# Nanobody design against a YbaK/EbsC family protein

The target is a YbaK/EbsC family protein from a Chloroflexaceae bacterium.

Target sequence: MTTVYDVILDTLHERGIQFVIHEHNEVRTVAEAQENLPFPVDHLLKTIVFKIKPDRWVLVALRGADLVDYALLAEVLNVRRNQLHTADRDEVAEWFGVEVGSVSPIPTIEDVLVIIDANATDLDVVYCGVGRSDRTLELRLVDLIHITGAQICAIVRDAHDDAER

Starting nanobody, numbered sequentially along the chain: QVQLQESGGGSVQAGGSLRLSCVASGSTSLITKTDWYRQAPGKQRELVAGIFSDGRLDYGDFVKGRFTISRDNAKNTVYLQMDSLKPEDTAVYYCAAVAPDGIHTPYKYWGHGTQVTVSS

In silico complex, binder last:
């Protein structure tokens, strides 16, 4: 039986990408990961599934501590803010076939746009979802960009800009 | 998990005001964004306003200064102050929160909704 996890691993192998799969118990928060897992939490990429109404999907990967500026994202996507929303659990399960908390920036369905936030480009190695809640994928960011065709966009408000408000 | 409960809906004459409340329970410290959405009969659900955990605001296109979102962290409550209400504001108003489940993916969670009816 072929899972999303198996598809992602097959893709990585077929492309000759060097990677590491970290096996771990399920953790509920980034704080728990920092205390209990062997990889640097500040190199984690979280992946948020966005829907552009009525039927387009976007994967947005960014550093765990950062928050997406939804207005900037809408501008980058050239859509109205009201067309764009974060997917709920049922939408993610139905369309991406993964369980809660395991979304990868590597899509396994067609016609999904991938965006990586510009601040993540400071990282050389990243850790991200891989379709199983007890696994984390480690790979070079440049390889992740290559395999996904990701667009690099500034979609997080700069801390300097926050200080000027 | 996060549970959300809306209150404060009701009937009001055009030009009036209402204040909606959304009380969160469960893993509330993990919430990164709380939103108000609305859905009028026969229409799609649309964003009204949102507030991020760091205090930044996210307003929908149509509010134009009539609606204000705010938060009381001590009460785990997000408010929507609605002023100068119009009949077209009649809808079910839903609270929604974005929170992680695991370390890789944030998701949206929905409340049950509260009815707002504005009569002319």
């Amino acid at each position: 039986m072929t899972t999303v996890y198996d598809v992602i691993l097959d893709t990585l192998h077929e492309r000759g990408i060097q990677f590491v799969i970290h096996e771990h118990n399920e953790v509920r928060t980034v704080a728990e990961a920092q205390e209990n897992l062997p990889f640097p939490v500040d190199h984690l990429l979280k992946t948020i599934v966005f829907k552009i109404k009525p039927d387009r999907w976007v994967l947005v990967a960014l550093r765990g501590a950062d928050l997406v500026d939804y207005a900037l994202l809408a501008e980058v996507l050239n859509v109205r803010r009201n067309q764009l929303h974060t997917a709920d659990r049922d939408e993610v399960a139905e369309w991406f076939g993964v369980e809660v908390g395991s979304v990868s920036p590597i899509p396994t369905i067609e016609d999904v746009l991938v965006i990586i936030d510009a601040n993540a480009t400071d990282l050389d190695v990243v850790y991200c979802g891989v379709g199983r809640s007890d696994r984390t994928l480690e790979l070079r960011l440049v390889d992740l960009i290559h395999i996904t065709g990701a667009q690099i966009c500034a979609i997080v408000r700069d801390a300097h800009d926050d200080a000027e408000r | 998990q996060v549970q959300l409960q809306e209150s404060g809906g009701g009937s009001v004459q055009a030009g009036g005001s209402l204040r909606l409340s959304c009380v969160a329970s469960g893993s509330t410290s993990l919430i990164t964004k709380t939103d108000w959405y609305r859905q009028a009969p026969g229409k799609q659900r649309e964003l009204v306003a949102g507030i991020f955990s760091d205090g930044r605001l996210d307003y929908g296109d149509f509010v134009k200064g009539r609606f204000t979102i705010s938060r009381d962290n001590a009460k785990n409550t997000v408010y929507l102050q609605m002023d100068s209400l119009k009949p077209e504001d009649t809808a079910v108003y839903y609270c929604a929160a974005v929170a992680p489940d695991g370390i890789h993916t944030p998701y949206k969670y929905w409340g049950h909704g509260t009815q707002v009816t504005v009569s002319s």

All structures and binding outcomes here are computed predictions, with no affinity measurements behind them.

## The CDR3 loop

The first mutant combines A99L and D101E in CDR3 and is predicted to diminish binding. In the starting design, Ala99 has no consistent target contact, while Asp101 rests against the target's Val100. Both replacements are larger and might crowd the loop, but the mutant cannot be placed reliably on the target, so neither edit can be singled out. The starting design remains the template, the design that each new mutant is built on and compared with.

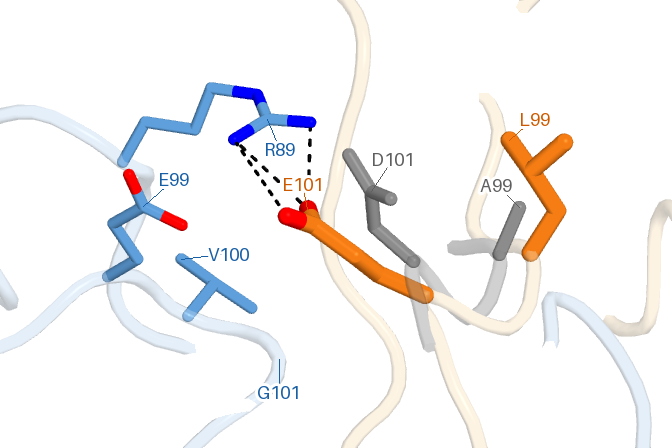
A99L and D101E near target Arg89, Glu99, Val100 and Gly101, with old side chains in gray, new ones in orange and target residues in blue. The close-ups each come from a single predicted structure, whose polar contacts are dashed; only those that persist from model to model count as bonds in the text.

With H104F, also in CDR3, predicted affinity rises. His104 sits against the target's Cys128, Gly129 and Thr136, hydrogen bonding to Thr136 and the Gly101 backbone. Phenylalanine gives up those bonds but keeps the packing and the main-chain bond to target Thr47, and it also reaches Leu44 and Tyr127. This site seems to value a larger nonpolar ring over histidine's polar atoms. H104F joins the template.

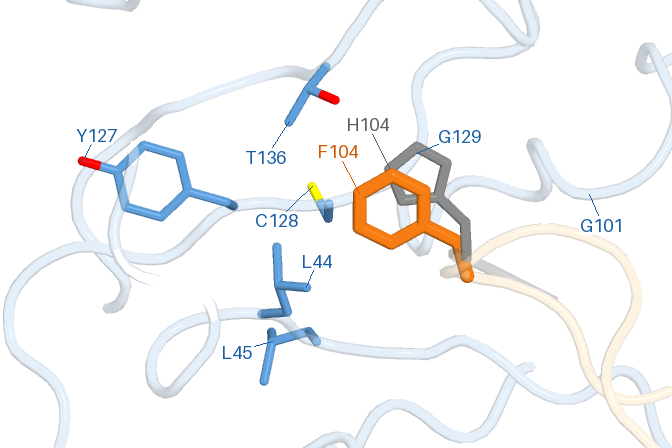
H104F among target Leu44, Tyr127, Cys128, Gly129 and Thr136.

K108R, further along the loop, leaves predicted binding about level. Like lysine, arginine lies against target Thr86 and Asp88 and pairs its backbone with Ala87. It adds a hydrogen bond to the Thr86 backbone, while the nanobody's Gln1 loses one to target Arg89. The template keeps lysine.

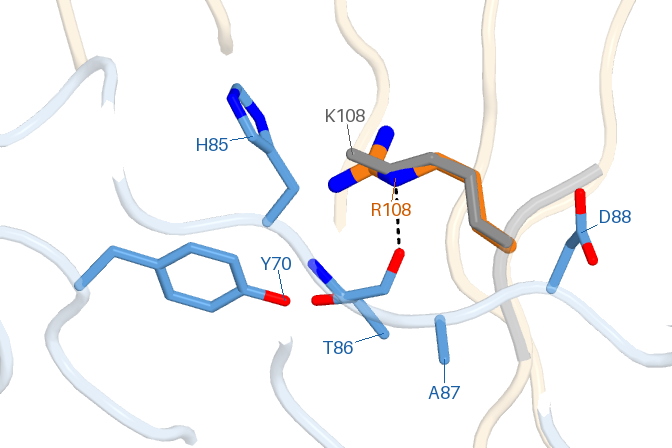
K108R beside target Thr86, Ala87 and Asp88.

P106D is predicted to boost binding. Pro106 in CDR3 touches the target's Lys46 and Ile48 but cannot complement the lysine's charge. Aspartate forms a salt bridge with Lys46 and still contacts Ile48. That pairing plausibly outweighs the hydrogen bonds that neighbouring Thr105 loses to the backbone of target Gly101 and Ser102. The edit is carried forward.

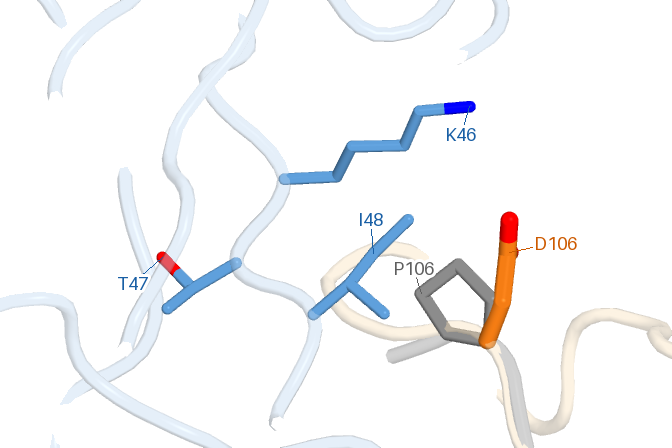
P106D next to target Lys46, Thr47 and Ile48.

Pairing D54I in CDR2 with F104T in CDR3 gives a large predicted loss, and the template stands. No dependable bound structure emerges. Asp54 has no stable contact in the template, whereas Phe104 is well packed, so shrinking the ring to a small polar side chain is the likelier cause. The two edits are not tested separately, though.

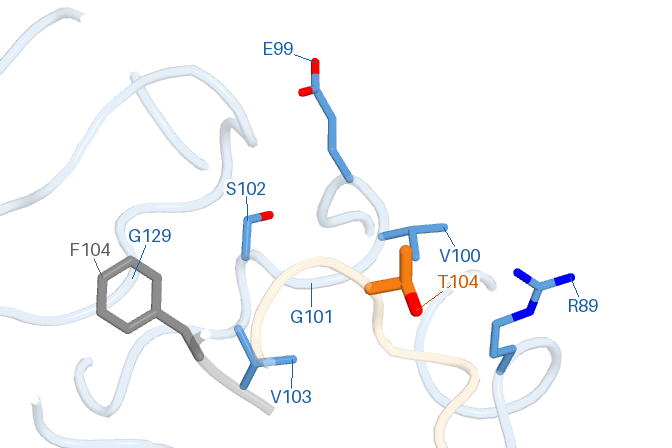
F104T, with the mutant laid onto the template's pose, near target Glu99, Val100, Gly101, Val103 and Gly129.

The CDR3 pair F104L and Y109G makes a much poorer predicted binder, again with an uncertain placement, and is dropped. Leucine is hydrophobic but lacks phenylalanine's broad, flat face. Tyr109 only grazes target Arg89, yet glycine there could loosen the loop. Either edit may be responsible, although both mutants that remove Phe104 fare badly.

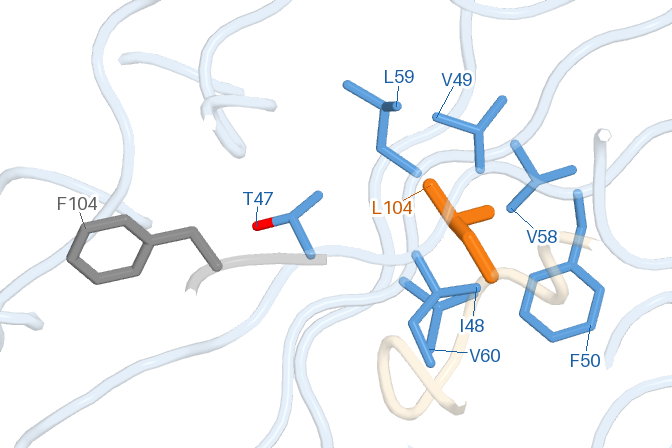
F104L, overlaid on the template's pose, with target Thr47, Ile48, Val49 and Phe50.

K108R returns, now alongside Asp106, and makes no real difference to predicted affinity. Arginine reproduces lysine's contacts with target Thr86, Ala87 and Asp88, this time without the extra hydrogen bond. Either long, basic side chain appears to serve, and Lys108 stays.

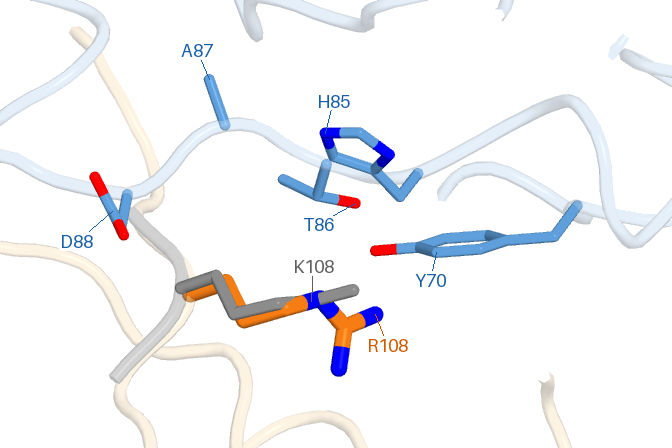
K108R on the Asp106 template, beside target Thr86, Ala87 and Asp88.

With T105I in the middle of CDR3, predicted affinity falls sharply. Thr105 hydrogen bonds to the backbone of target Thr47 and fits against Gly101 and Val103. Isoleucine keeps that packing and adds Val92, but the Thr47 bond disappears, as does the bond from the nanobody's Tyr107 to the Gly101 backbone. Extra hydrophobic contact apparently cannot pay for leaving these main-chain groups without their partners. Threonine is retained.

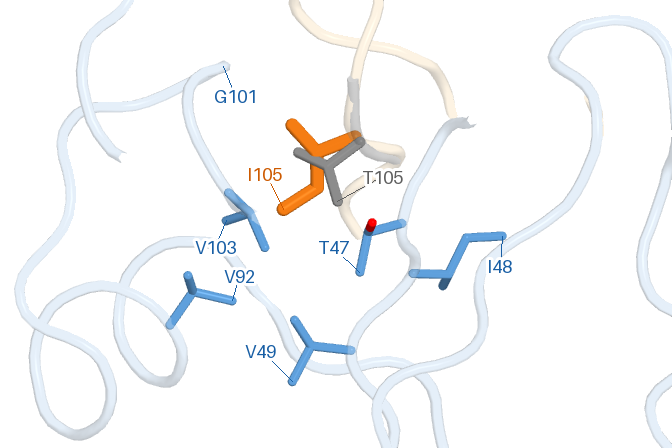
T105I among target Thr47, Val92, Gly101 and Val103.

I103P is roughly neutral for predicted binding. Ile103 in CDR3 spreads across target Val27, Thr29, Val30, Ala33 and Leu44, while proline reaches only Val27 and Ala33. The contacts do not explain why so little changes, though a stiffer loop might offset the lost packing. The template keeps isoleucine.

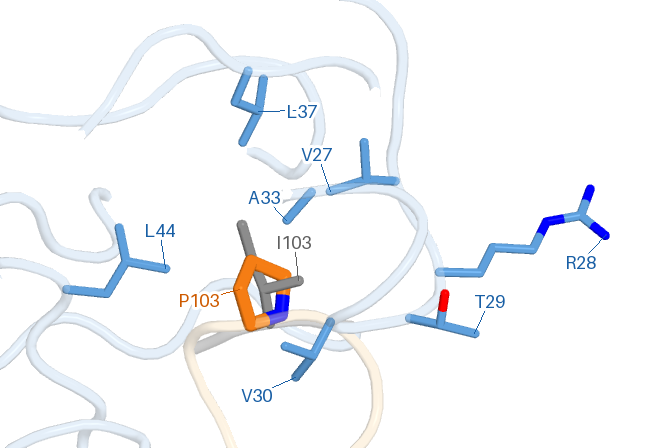
I103P facing target Val27, Thr29, Val30, Ala33 and Leu44.

## CDR1 and the Arg81 contact

T32V in CDR1 together with D58E in CDR2 brings a predicted gain. Valine sits on target Leu67 as threonine does, with a methyl replacing the hydroxyl, which should suit a nonpolar neighbour. Glutamate preserves aspartate's salt bridge to the target's helical Arg81, and its longer chain also lies against that arginine. Elsewhere, the nanobody's Tyr107 picks up target Val100. Either edit could account for the gain, and both enter the template.

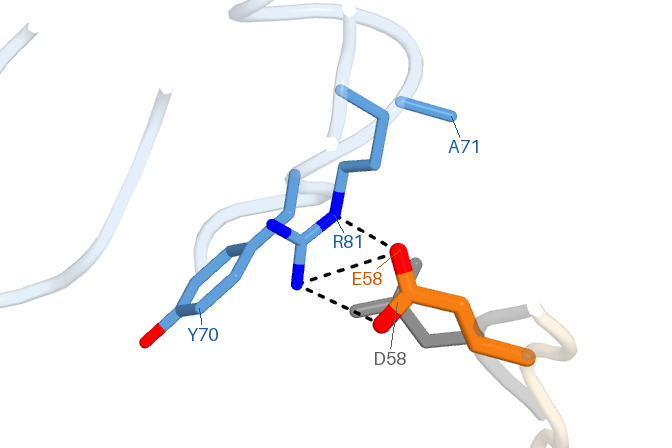
D58E near target Tyr70, Ala71 and Arg81.

The CDR1 mutant L30R scores below the template in predicted binding and is set aside. Leu30 only brushes target Thr29, and arginine makes fuller contact with it. However, the nanobody's Gly102 loses its main-chain bond to target Arg28, Ile103 comes away from Ala33, and framework Leu47 from Arg81. A long, positive side chain near Arg28 may unsettle the fit of the neighbouring CDR3.

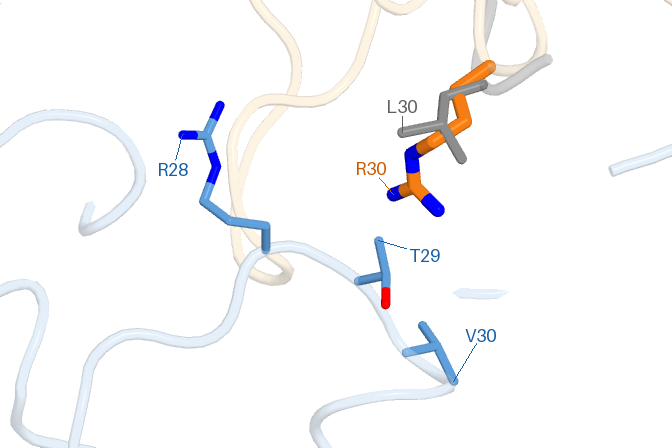
L30R beside target Arg28, Thr29 and Val30.

## The flanks of CDR3 and the Arg157 patch

Y109F, at the end of CDR3, leaves predicted affinity essentially unchanged. Both rings lie against target Arg89, suggesting that the tyrosine hydroxyl contributes little. Tyr109 stays.

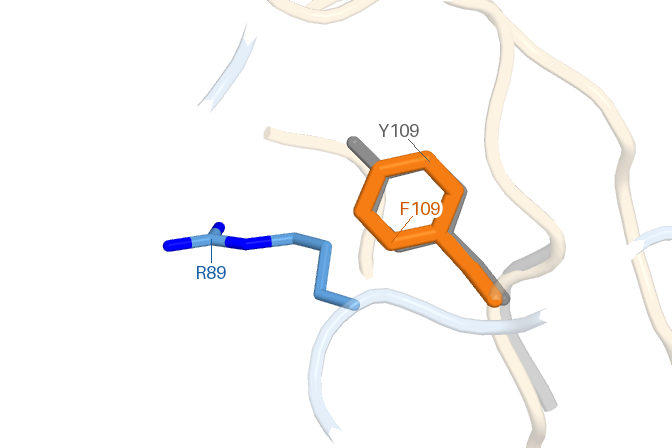
Y109F against target Arg89.

The CDR2 pair F52M and R56W yields a better predicted binder. In the template, Phe52 makes only glancing contact with target Val68, whereas flexible methionine settles against Leu67, Tyr70 and Arg157. Arg56 forms a salt bridge with target Asp69 but also presses against the like-charged Arg157. Tryptophan gives up the bridge and keeps the Arg157 contact without the repulsion, and the nanobody's Asp54 now forms a salt bridge with Arg157. Better packing and better charge matching could both contribute. Both edits are adopted.

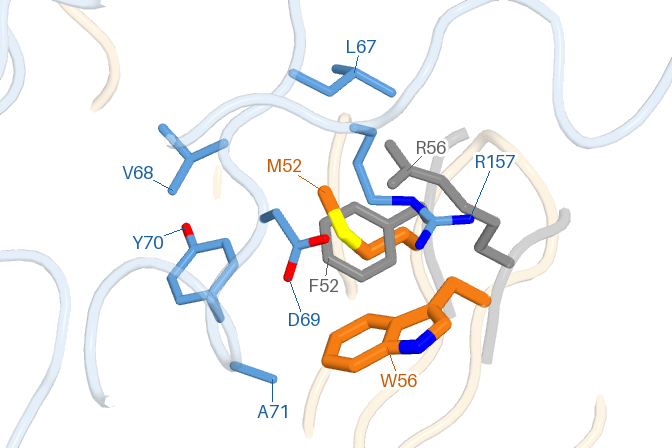
F52M and R56W near target Leu67, Val68, Asp69, Tyr70 and Arg157.

V98I, at the start of CDR3, is predicted to bind about as well as the template. Isoleucine keeps valine's contact with target Thr86 and extends to Tyr70, while framework Leu47 loses a backbone hydrogen bond to target Asn82. These changes may cancel, and valine is kept.

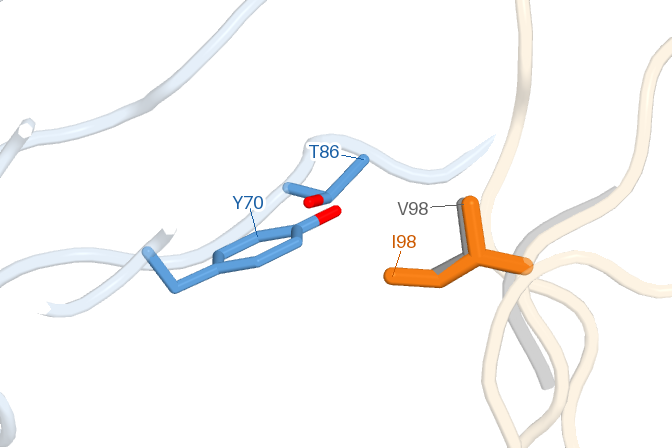
V98I between target Tyr70 and Thr86.

W56S in CDR2 has little effect on predicted binding. Serine hardly reaches target Arg157, which tryptophan leans on, but the nanobody's Asp54 now packs against that arginine. The large ring therefore looks dispensable, and the earlier gain more likely comes from Met52, the removal of Arg56's charge, or both. The template keeps Trp56.

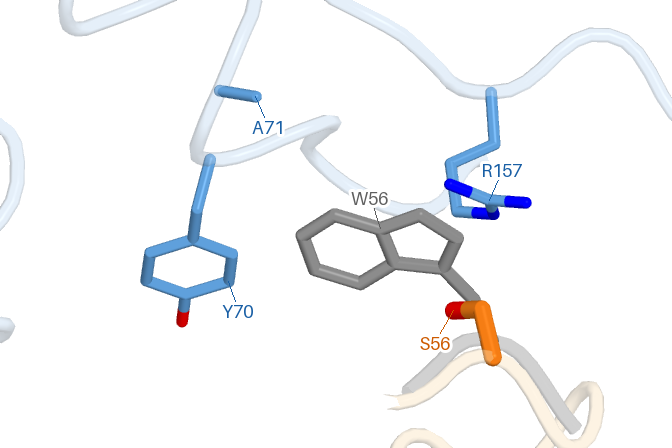
W56S near target Tyr70, Ala71 and Arg157.

## What the target wants from a binder

The best design carries T32V, F52M, R56W, D58E, H104F and P106D. Its modelled interface is confident, and its predicted binding is far stronger than that of the starting nanobody.

Final sequence: QVQLQESGGGSVQAGGSLRLSCVASGSTSLIVKTDWYRQAPGKQRELVAGIMSDGWLEYGDFVKGRFTISRDNAKNTVYLQMDSLKPEDTAVYYCAAVAPDGIFTDYKYWGHGTQVTVSS

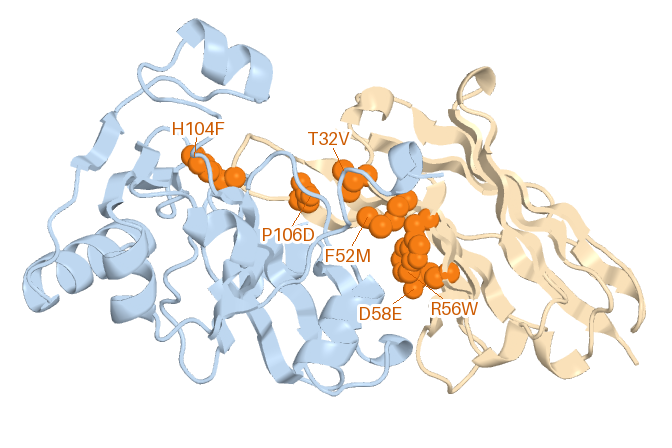
The whole final complex, with the target in pale blue, the nanobody in pale orange and the side chains that differ from the start as orange spheres.

The predictions favor an interface centred on CDR3 positions 104 to 106. Position 104 does best with phenylalanine against target Leu44, Cys128, Gly129 and Thr136. Position 105 prefers threonine, whose hydroxyl can satisfy the target's backbone, and position 106 prefers aspartate opposite Lys46. Main-chain bonds from the nanobody's Gly102, Phe104 and Lys108 hold this loop to target Arg28, Thr47 and Ala87.

Outside CDR3, the models favor nonpolar side chains at 32 and 52 against target Leu67, acids at 54 and 58 facing Arg157 and Arg81, and an uncharged residue at 56, though this evidence comes mostly from paired edits. Positions 98, 103, 108 and 109 tolerate the substitutions tried without a predicted benefit.

The predictions argue against isoleucine at 105 and arginine at 30. Less conclusively, they also discourage replacing the ring at 104 with a smaller side chain, enlarging 99 and 101 together, and placing a positive charge beside the target's Arg157.